# Substitutions in a minibinder against acyl-coenzyme A thioesterase 13

The target is acyl-coenzyme A thioesterase 13 from Malvaceae, the mallow family. Its site combines an N-terminal helix with a neighbouring beta strand, and the binder is a 66-residue miniprotein.

Target sequence: MMADTSNEDDQSMAMMHLQLQRSLKWLDDVTNGIIGYELESRSLAGLQVIEARTGFLRCNFIVPLLASDINGNWHVGAIATIIDNVGGAAIYSTGHYLKVTVNFNITYYSTAKIQDEVEIEAKVKGNKGKLTSIAVEVRNKSNGGRLIASAAQWTAANDYRSPQPQSQAKL

Starting binder: MKILAATIIIRPDGEETEFALAEKNGSYKFLVEEGEEEEEIEVEANSEEEAEEAYEELIEEYKKEN

The two are predicted to dock like this:
């Protein structure tokens, strides 16, 4: 008998996915220029999420001309921008409100060309005190999964603690 | 029923499949939803850690088949 328990399970599952859907919506809005600025929308144009879990996103991306340098390589600034936004979406999927980047380190290992298909994976690694650690890997699917870049980022989680000047000094 | 993990997989055609790991009265199950189809799969696990490992295997197998 497919009773009310199945309907409650569907509603419960949908509620648990709500946080993931909010993060996906945020990233989609950035990608489409609905929120953010030209740097973000140009750098993320065509970004597709293919897997989302709490604290994890995997995205596919085809390197566009508009995000490439004069040599036809995926621009290092555009790579940094996409890493920052996909990493932020991974944090947002955990329910934390992203507040302040404490540290942002990118290592570039190789390049990608216009039209290369690449994969961006962002994972929340854990917490240390009030800080959240995120790792991002970028790989070239058109070149055997070769690592393009890796990044580590620390952010301060949004919580109720003594105000920092920047939150009150917003001018 | 307590949801322990949730996953969304999005295929190239935009179709979504939603997965969850659930616990009820010490038993674990996978919840799978695609379109209007839904499925519960009983999980042979004696701890939350074992259930989470099995859940990750389910996700990986799904990705290989799709």

The target helix presents D9, M13, M16, H17, L20, Q21 and L24, while the strand side offers V49 through R53, with R58 nearby. All structures here are computer models, and all outcomes are calculated from them rather than measured. Each trial modifies the reference, meaning the best design so far.

## E to Y at position 16, E to N at position 18

On the binder's second strand, E16 hydrogen-bonds to target Q21 and E18 rests against target H17. The variant is predicted to associate about as readily as the reference, which stays.

Y16 lies against target Q21 and L24, and N18 still meets H17. The added packing may simply offset the lost hydrogen bond.

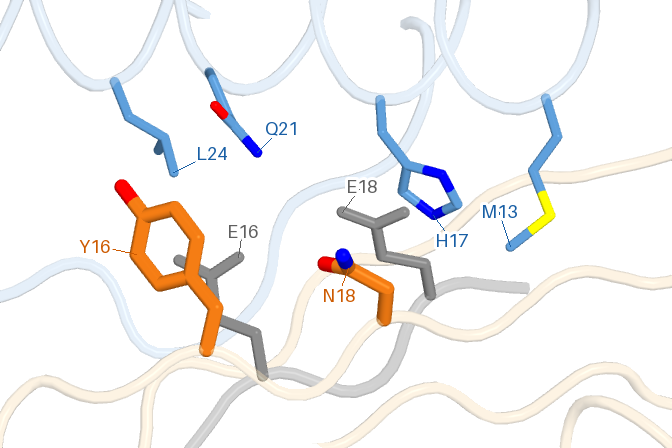
E to Y at position 16 and E to N at position 18 near target H17, Q21 and L24, with old side chains gray, new ones orange and target residues blue. Dashes in these pictures mark polar contacts in a single prediction; some don't hold up in repeat predictions, and the text doesn't count them.

## T to K at position 7, E to T at position 38, E to Y at position 40

Binder T7, on the first strand, contacts target R53. On the fourth strand, E38 sits near the like-charged target D10, and E40 has no steady partner. Predicted binding is greatly diminished, and the set is dropped.

No reliable bound arrangement emerges. Lysine beside target R53 could be repulsive, but the three substitutions cannot be separated.

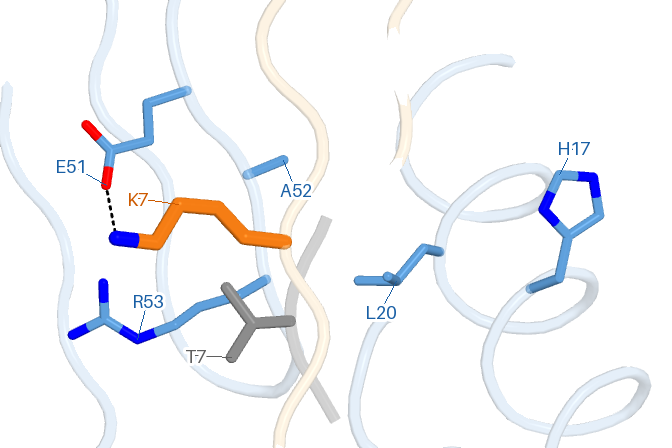
T to K at position 7, with target E51, A52 and R53.

## A to M at position 6, E to Q at position 16

Binder A6, on the first strand, touches target H17, while E16 hydrogen-bonds to target Q21. With these substitutions, the binder is predicted to hold the target more firmly, and it becomes the reference.

M6 reaches target M13, M16, H17 and L20, and Q16 keeps the hydrogen bond. A flexible nonpolar side chain plausibly suits this greasy helix face, though removing the charge at binder position 16 may also help.

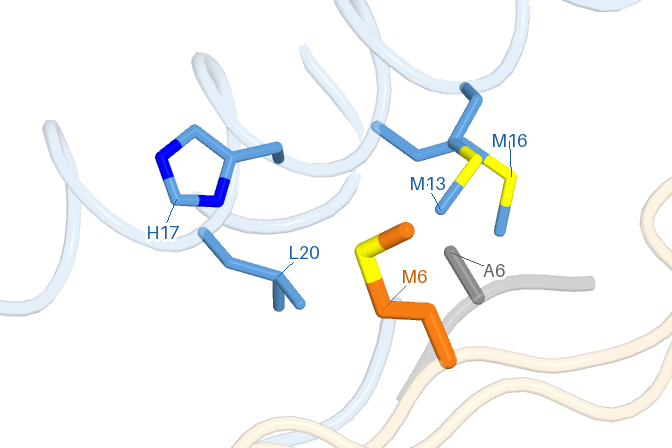
A to M at position 6, with target M13, M16, H17 and L20.

## E to L at position 56, K to E at position 63

In the binder's helix, E56 forms a salt bridge with target R53. K63 forms one with target E51 but also lies near target R58. The variant binds less strongly in the model, so neither substitution is kept.

L56 only grazes R53, and E63 pairs with R58 while facing the like-charged E51. Position 63 trades one conflict for another, so the uncompensated loss of the bridge to R53 may be the cost.

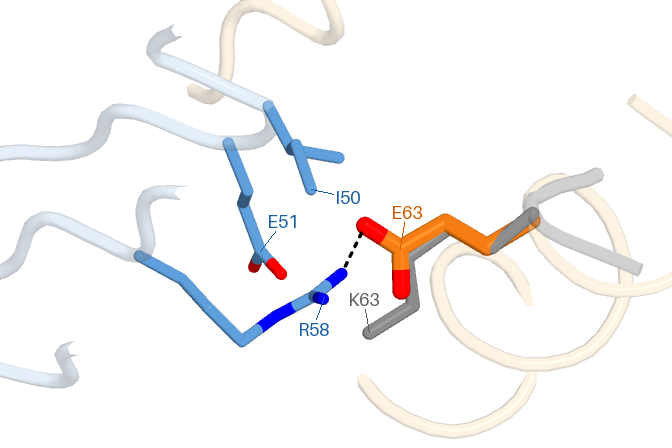
K to E at position 63, with target E51 and R58.

## I to L at position 9, I to M at position 59

Binder I9, on the first strand, leans on target E51, which I59 in the binder's helix just brushes. With both changed, expected affinity is about the same, and the reference stands.

L9 preserves the contact, while M59 has no steady partner. Both positions seem to tolerate a similar nonpolar residue.

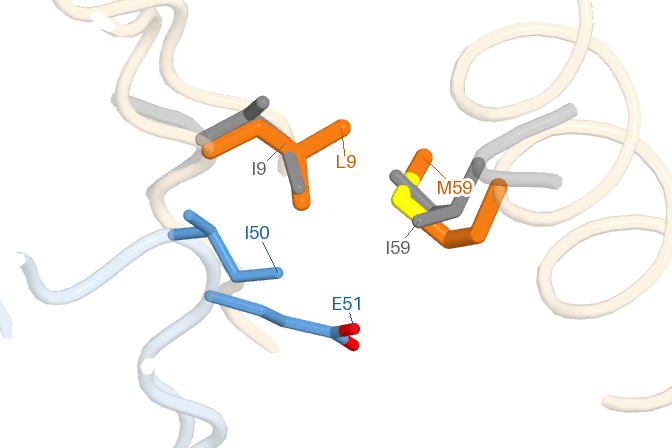
I to L at position 9 and I to M at position 59, with target I50 and E51.

## I to P at position 10

Binder I10 packs against target V49 and I50, and its backbone hydrogen-bonds to that of I50. The variant is predicted to associate far less readily and is set aside.

The model finds no dependable complex. Proline lacks a backbone NH and fits strands poorly, so it probably disrupts the pairing between binder and target strands.

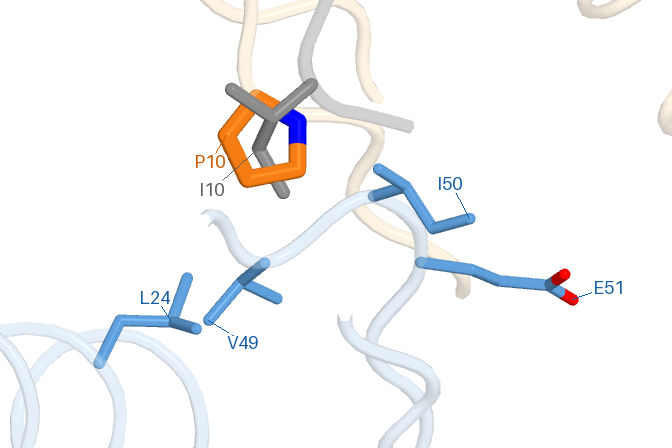
I to P at position 10, with target L24, V49, I50 and E51.

## I to A at position 8, I to R at position 59

Binder I8 sits against target L20 and L24 and makes a backbone hydrogen bond with target A52. I59 skims target E51. Computed binding is sharply diminished, and the pair is discarded.

A8 keeps the backbone bond but loses both leucines. R59 gains a salt bridge to E51, yet approaches target R53, whose bridge to binder E56 disappears. Lost hydrophobic packing and disturbed charge pairing could both contribute.

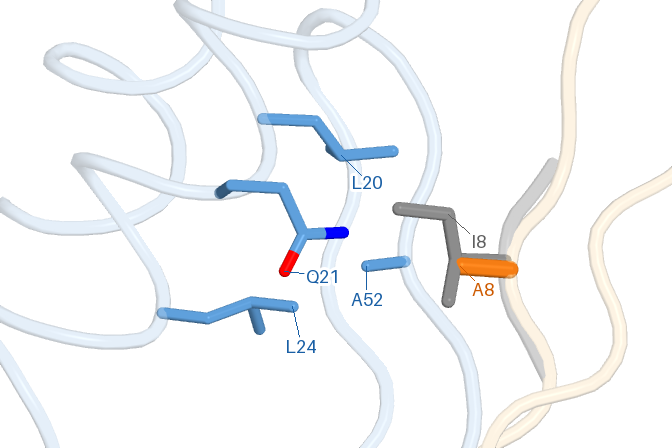
I to A at position 8, with target L20, Q21, L24 and A52.

## L to A at position 31

Binder L31, on the third strand, contacts target M13. With alanine there, the modelled binder holds the target about as firmly, and the reference keeps its leucine.

A31 makes no steady contact, suggesting that this packing is dispensable, perhaps because binder M6 also covers M13.

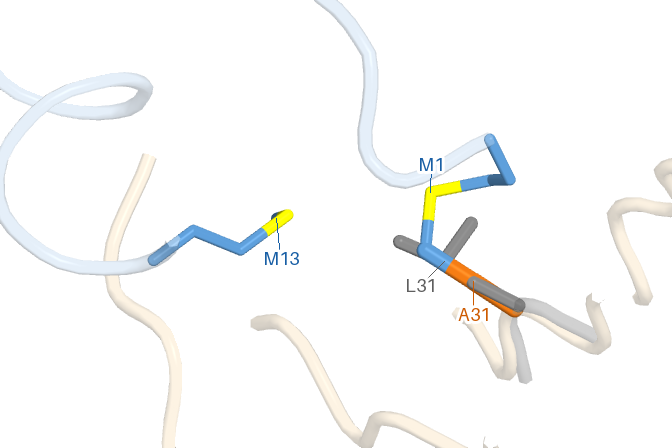
L to A at position 31, with target M1 and M13.

## A to K at position 20

Binder A20, on the second strand, lightly touches target M13. The variant is predicted to bind far less strongly and is not retained.

K20 finds no steady partner. Binder M6 and L31 both lose target M13, and binder M1 loses target D9. A long, charged side chain here may push the binder out of position along the helix.

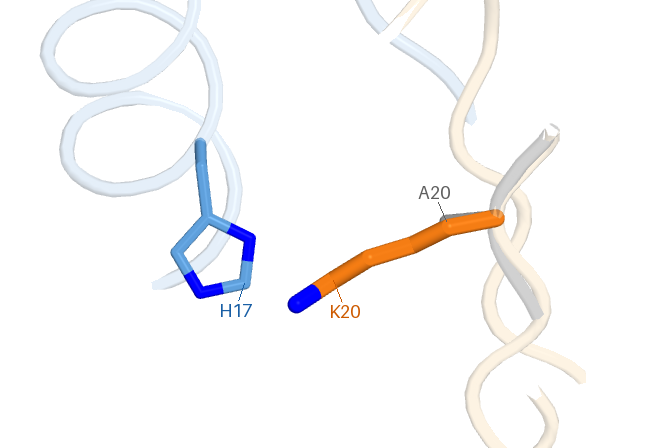
A to K at position 20 near target H17, with the old binder superimposed on the new pose.

## I to V at position 10, E to K at position 56, K to E at position 63

Binder I10 contacts target V49 and I50, while E56 and K63 form salt bridges with target R53 and E51, respectively. Once these substitutions are in, expected affinity is much lower, so the reference stays.

V10 keeps the backbone bond but no longer packs against I50. K56 loses R53, E63 again sits between target E51 and R58, and some contacts with the target helix vanish. The charge reversals are plausible causes, so valine cannot be judged alone.

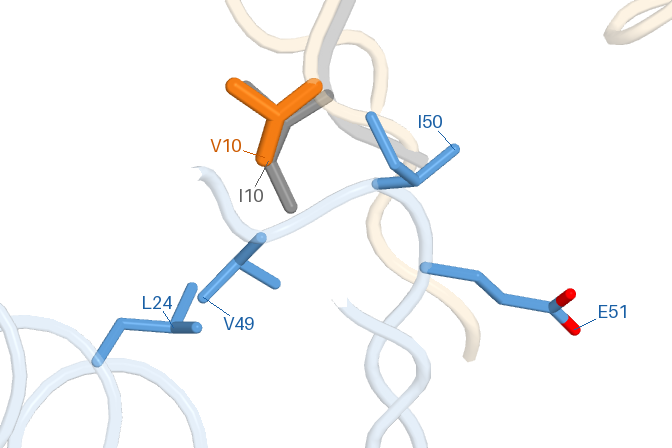
I to V at position 10, with target L24, V49, I50 and E51.

## I to N at position 8, I to L at position 9

Binder I8 covers target L20 and L24 and pairs with the backbone of A52, while I9 meets target E51. The variant associates far less readily in the prediction and is dropped.

No trustworthy docking results. Since L9 was tolerated earlier, suspicion falls on N8, a polar side chain facing leucines.

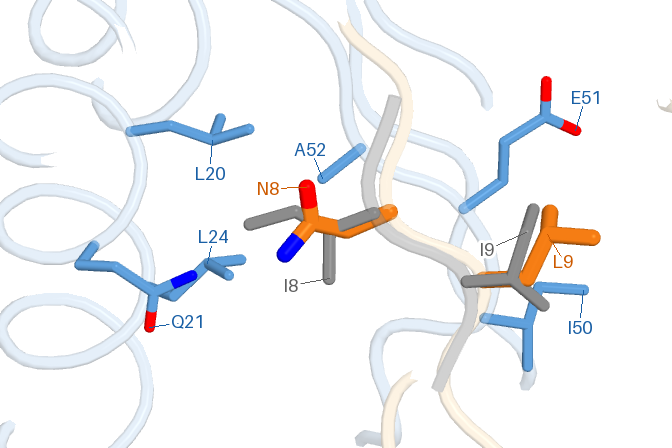
I to N at position 8 and I to L at position 9, with target L20, L24, E51 and A52.

## I to F at position 10

Binder I10 lies along target V49 and I50, backbone-bonded to the latter. Predicted binding is strongly diminished, and isoleucine stays.

F10 keeps those contacts and adds target L24, while binder Q16 loses its hydrogen bond to target Q21. The contacts hardly explain so large a drop, though the ring may be too bulky.

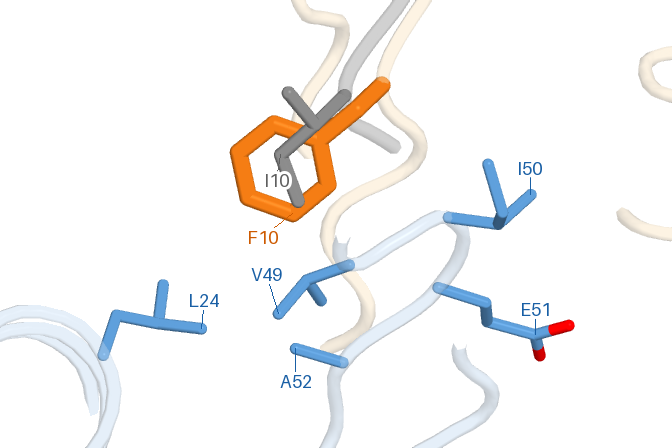
I to F at position 10, with target L24, V49 and I50.

## I to A at position 3

Binder I3, early in the first strand, rests on target M13 and M16. With alanine, the binder is expected to hold the target more firmly, making this the new reference.

A3 still touches both methionines, and binder K2 replaces M1 against target D9. The smaller side chain may let this end settle more comfortably, although the contacts change little.

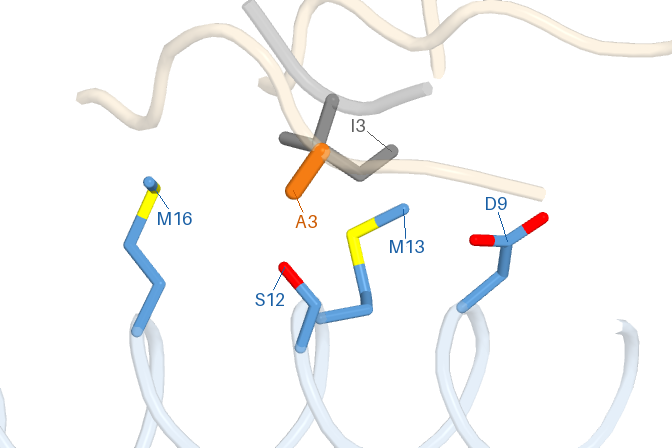
I to A at position 3, with target D9, S12, M13 and M16.

## A to G at position 3, M to K at position 6, E to D at position 18

Binder A3 contacts target M13 and M16, M6 covers target M16, H17 and L20, and E18 now hydrogen-bonds to target H17 and Q21. The variant is computed to bind much less strongly and is discarded.

G3 and D18 only brush the helix, and binder Q16 loses its bond to Q21. K6 keeps methionine's partners but brings a charge to a largely nonpolar patch. Any of these could matter.

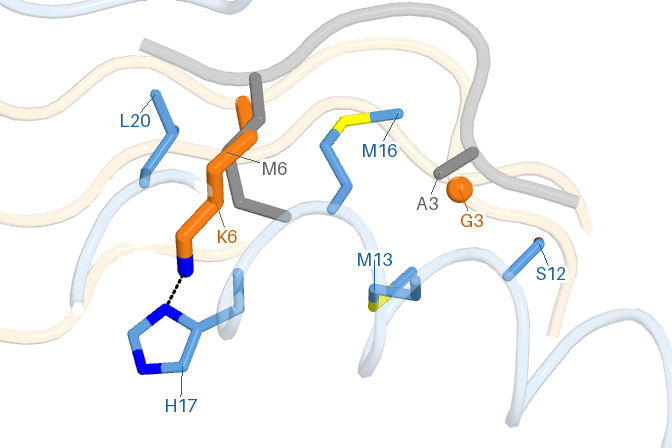
A to G at position 3 and M to K at position 6, with target M13, M16, H17 and L20.

## Y to W at position 62

Y62, in the binder's helix, has no steady target contact. With tryptophan, predicted affinity is essentially unchanged, and the reference stands.

W62 does not engage the target either, which probably explains the indifference.

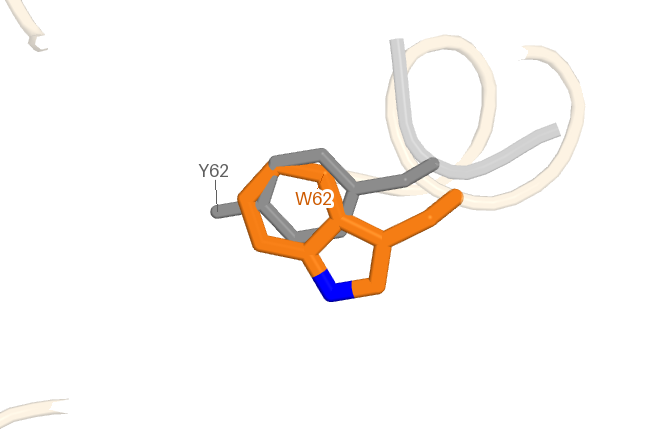
Y to W at position 62, with no target residue close enough to draw.

## T to V at position 7, E to M at position 18, K to L at position 29

Binder T7 contacts target E51 and R53, E18 hydrogen-bonds to target H17 and Q21, and K29, on the third strand, has no steady partner. The variant is predicted to associate more readily and becomes the reference.

V7 keeps threonine's contacts, M18 merely grazes H17, L29 stays clear of the target, and binder I8 regains contact with Q21. Valine may stabilize the pairing strand, but no substitution is isolated. The hydrogen bonds from E18 appear dispensable.

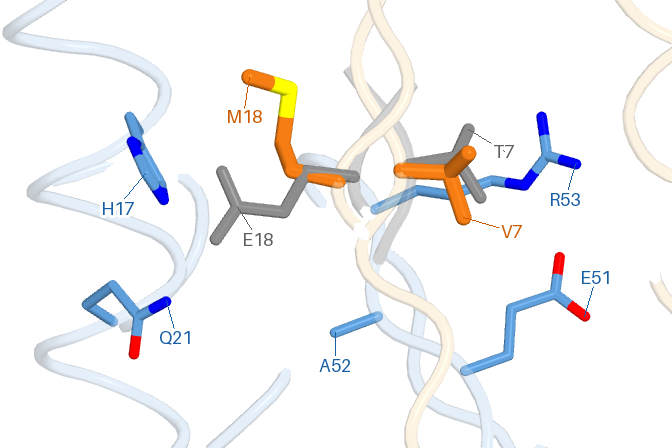
T to V at position 7 and E to M at position 18, with target H17, Q21, E51 and R53.

## The resulting design

That last variant is the best overall, with a confidently modelled interface and far better predicted binding than the start. It carries the substitutions to A3, M6, V7, Q16, M18 and L29.

Final binder: MKALAMVIIIRPDGEQTMFALAEKNGSYLFLVEEGEEEEEIEVEANSEEEAEEAYEELIEEYKKEN

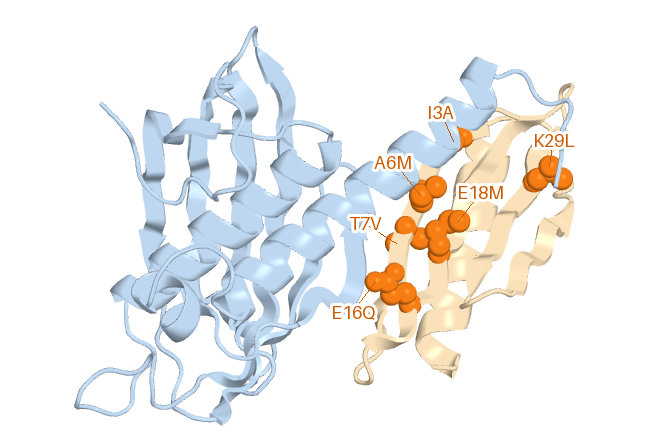
The final complex, with the target pale blue, the binder pale orange and side chains that differ from the start as orange spheres.

## What this target wants

The predictions favor a binder strand that pairs with the backbone of target I50 and A52 while laying nonpolar side chains against the target helix. Binder I8 and I10 appear central, with I8 covering target L20 and L24, and I10 covering V49 and I50. Along the helix, the favored designs have methionine at binder position 6 and alanine at positions 3 and 20.

Around this core, they keep binder Q16 bonded to target Q21, binder E56 paired with target R53, and binder K63 paired with target E51. Binder positions 9, 18, 31 and 62 look more forgiving.

The clearest things to avoid are proline or phenylalanine at binder position 10 and lysine at position 20. Small or polar residues at position 8, lysine at 6 or 7, and disruption of the salt bridges also look unfavorable, though that evidence comes from combined substitutions.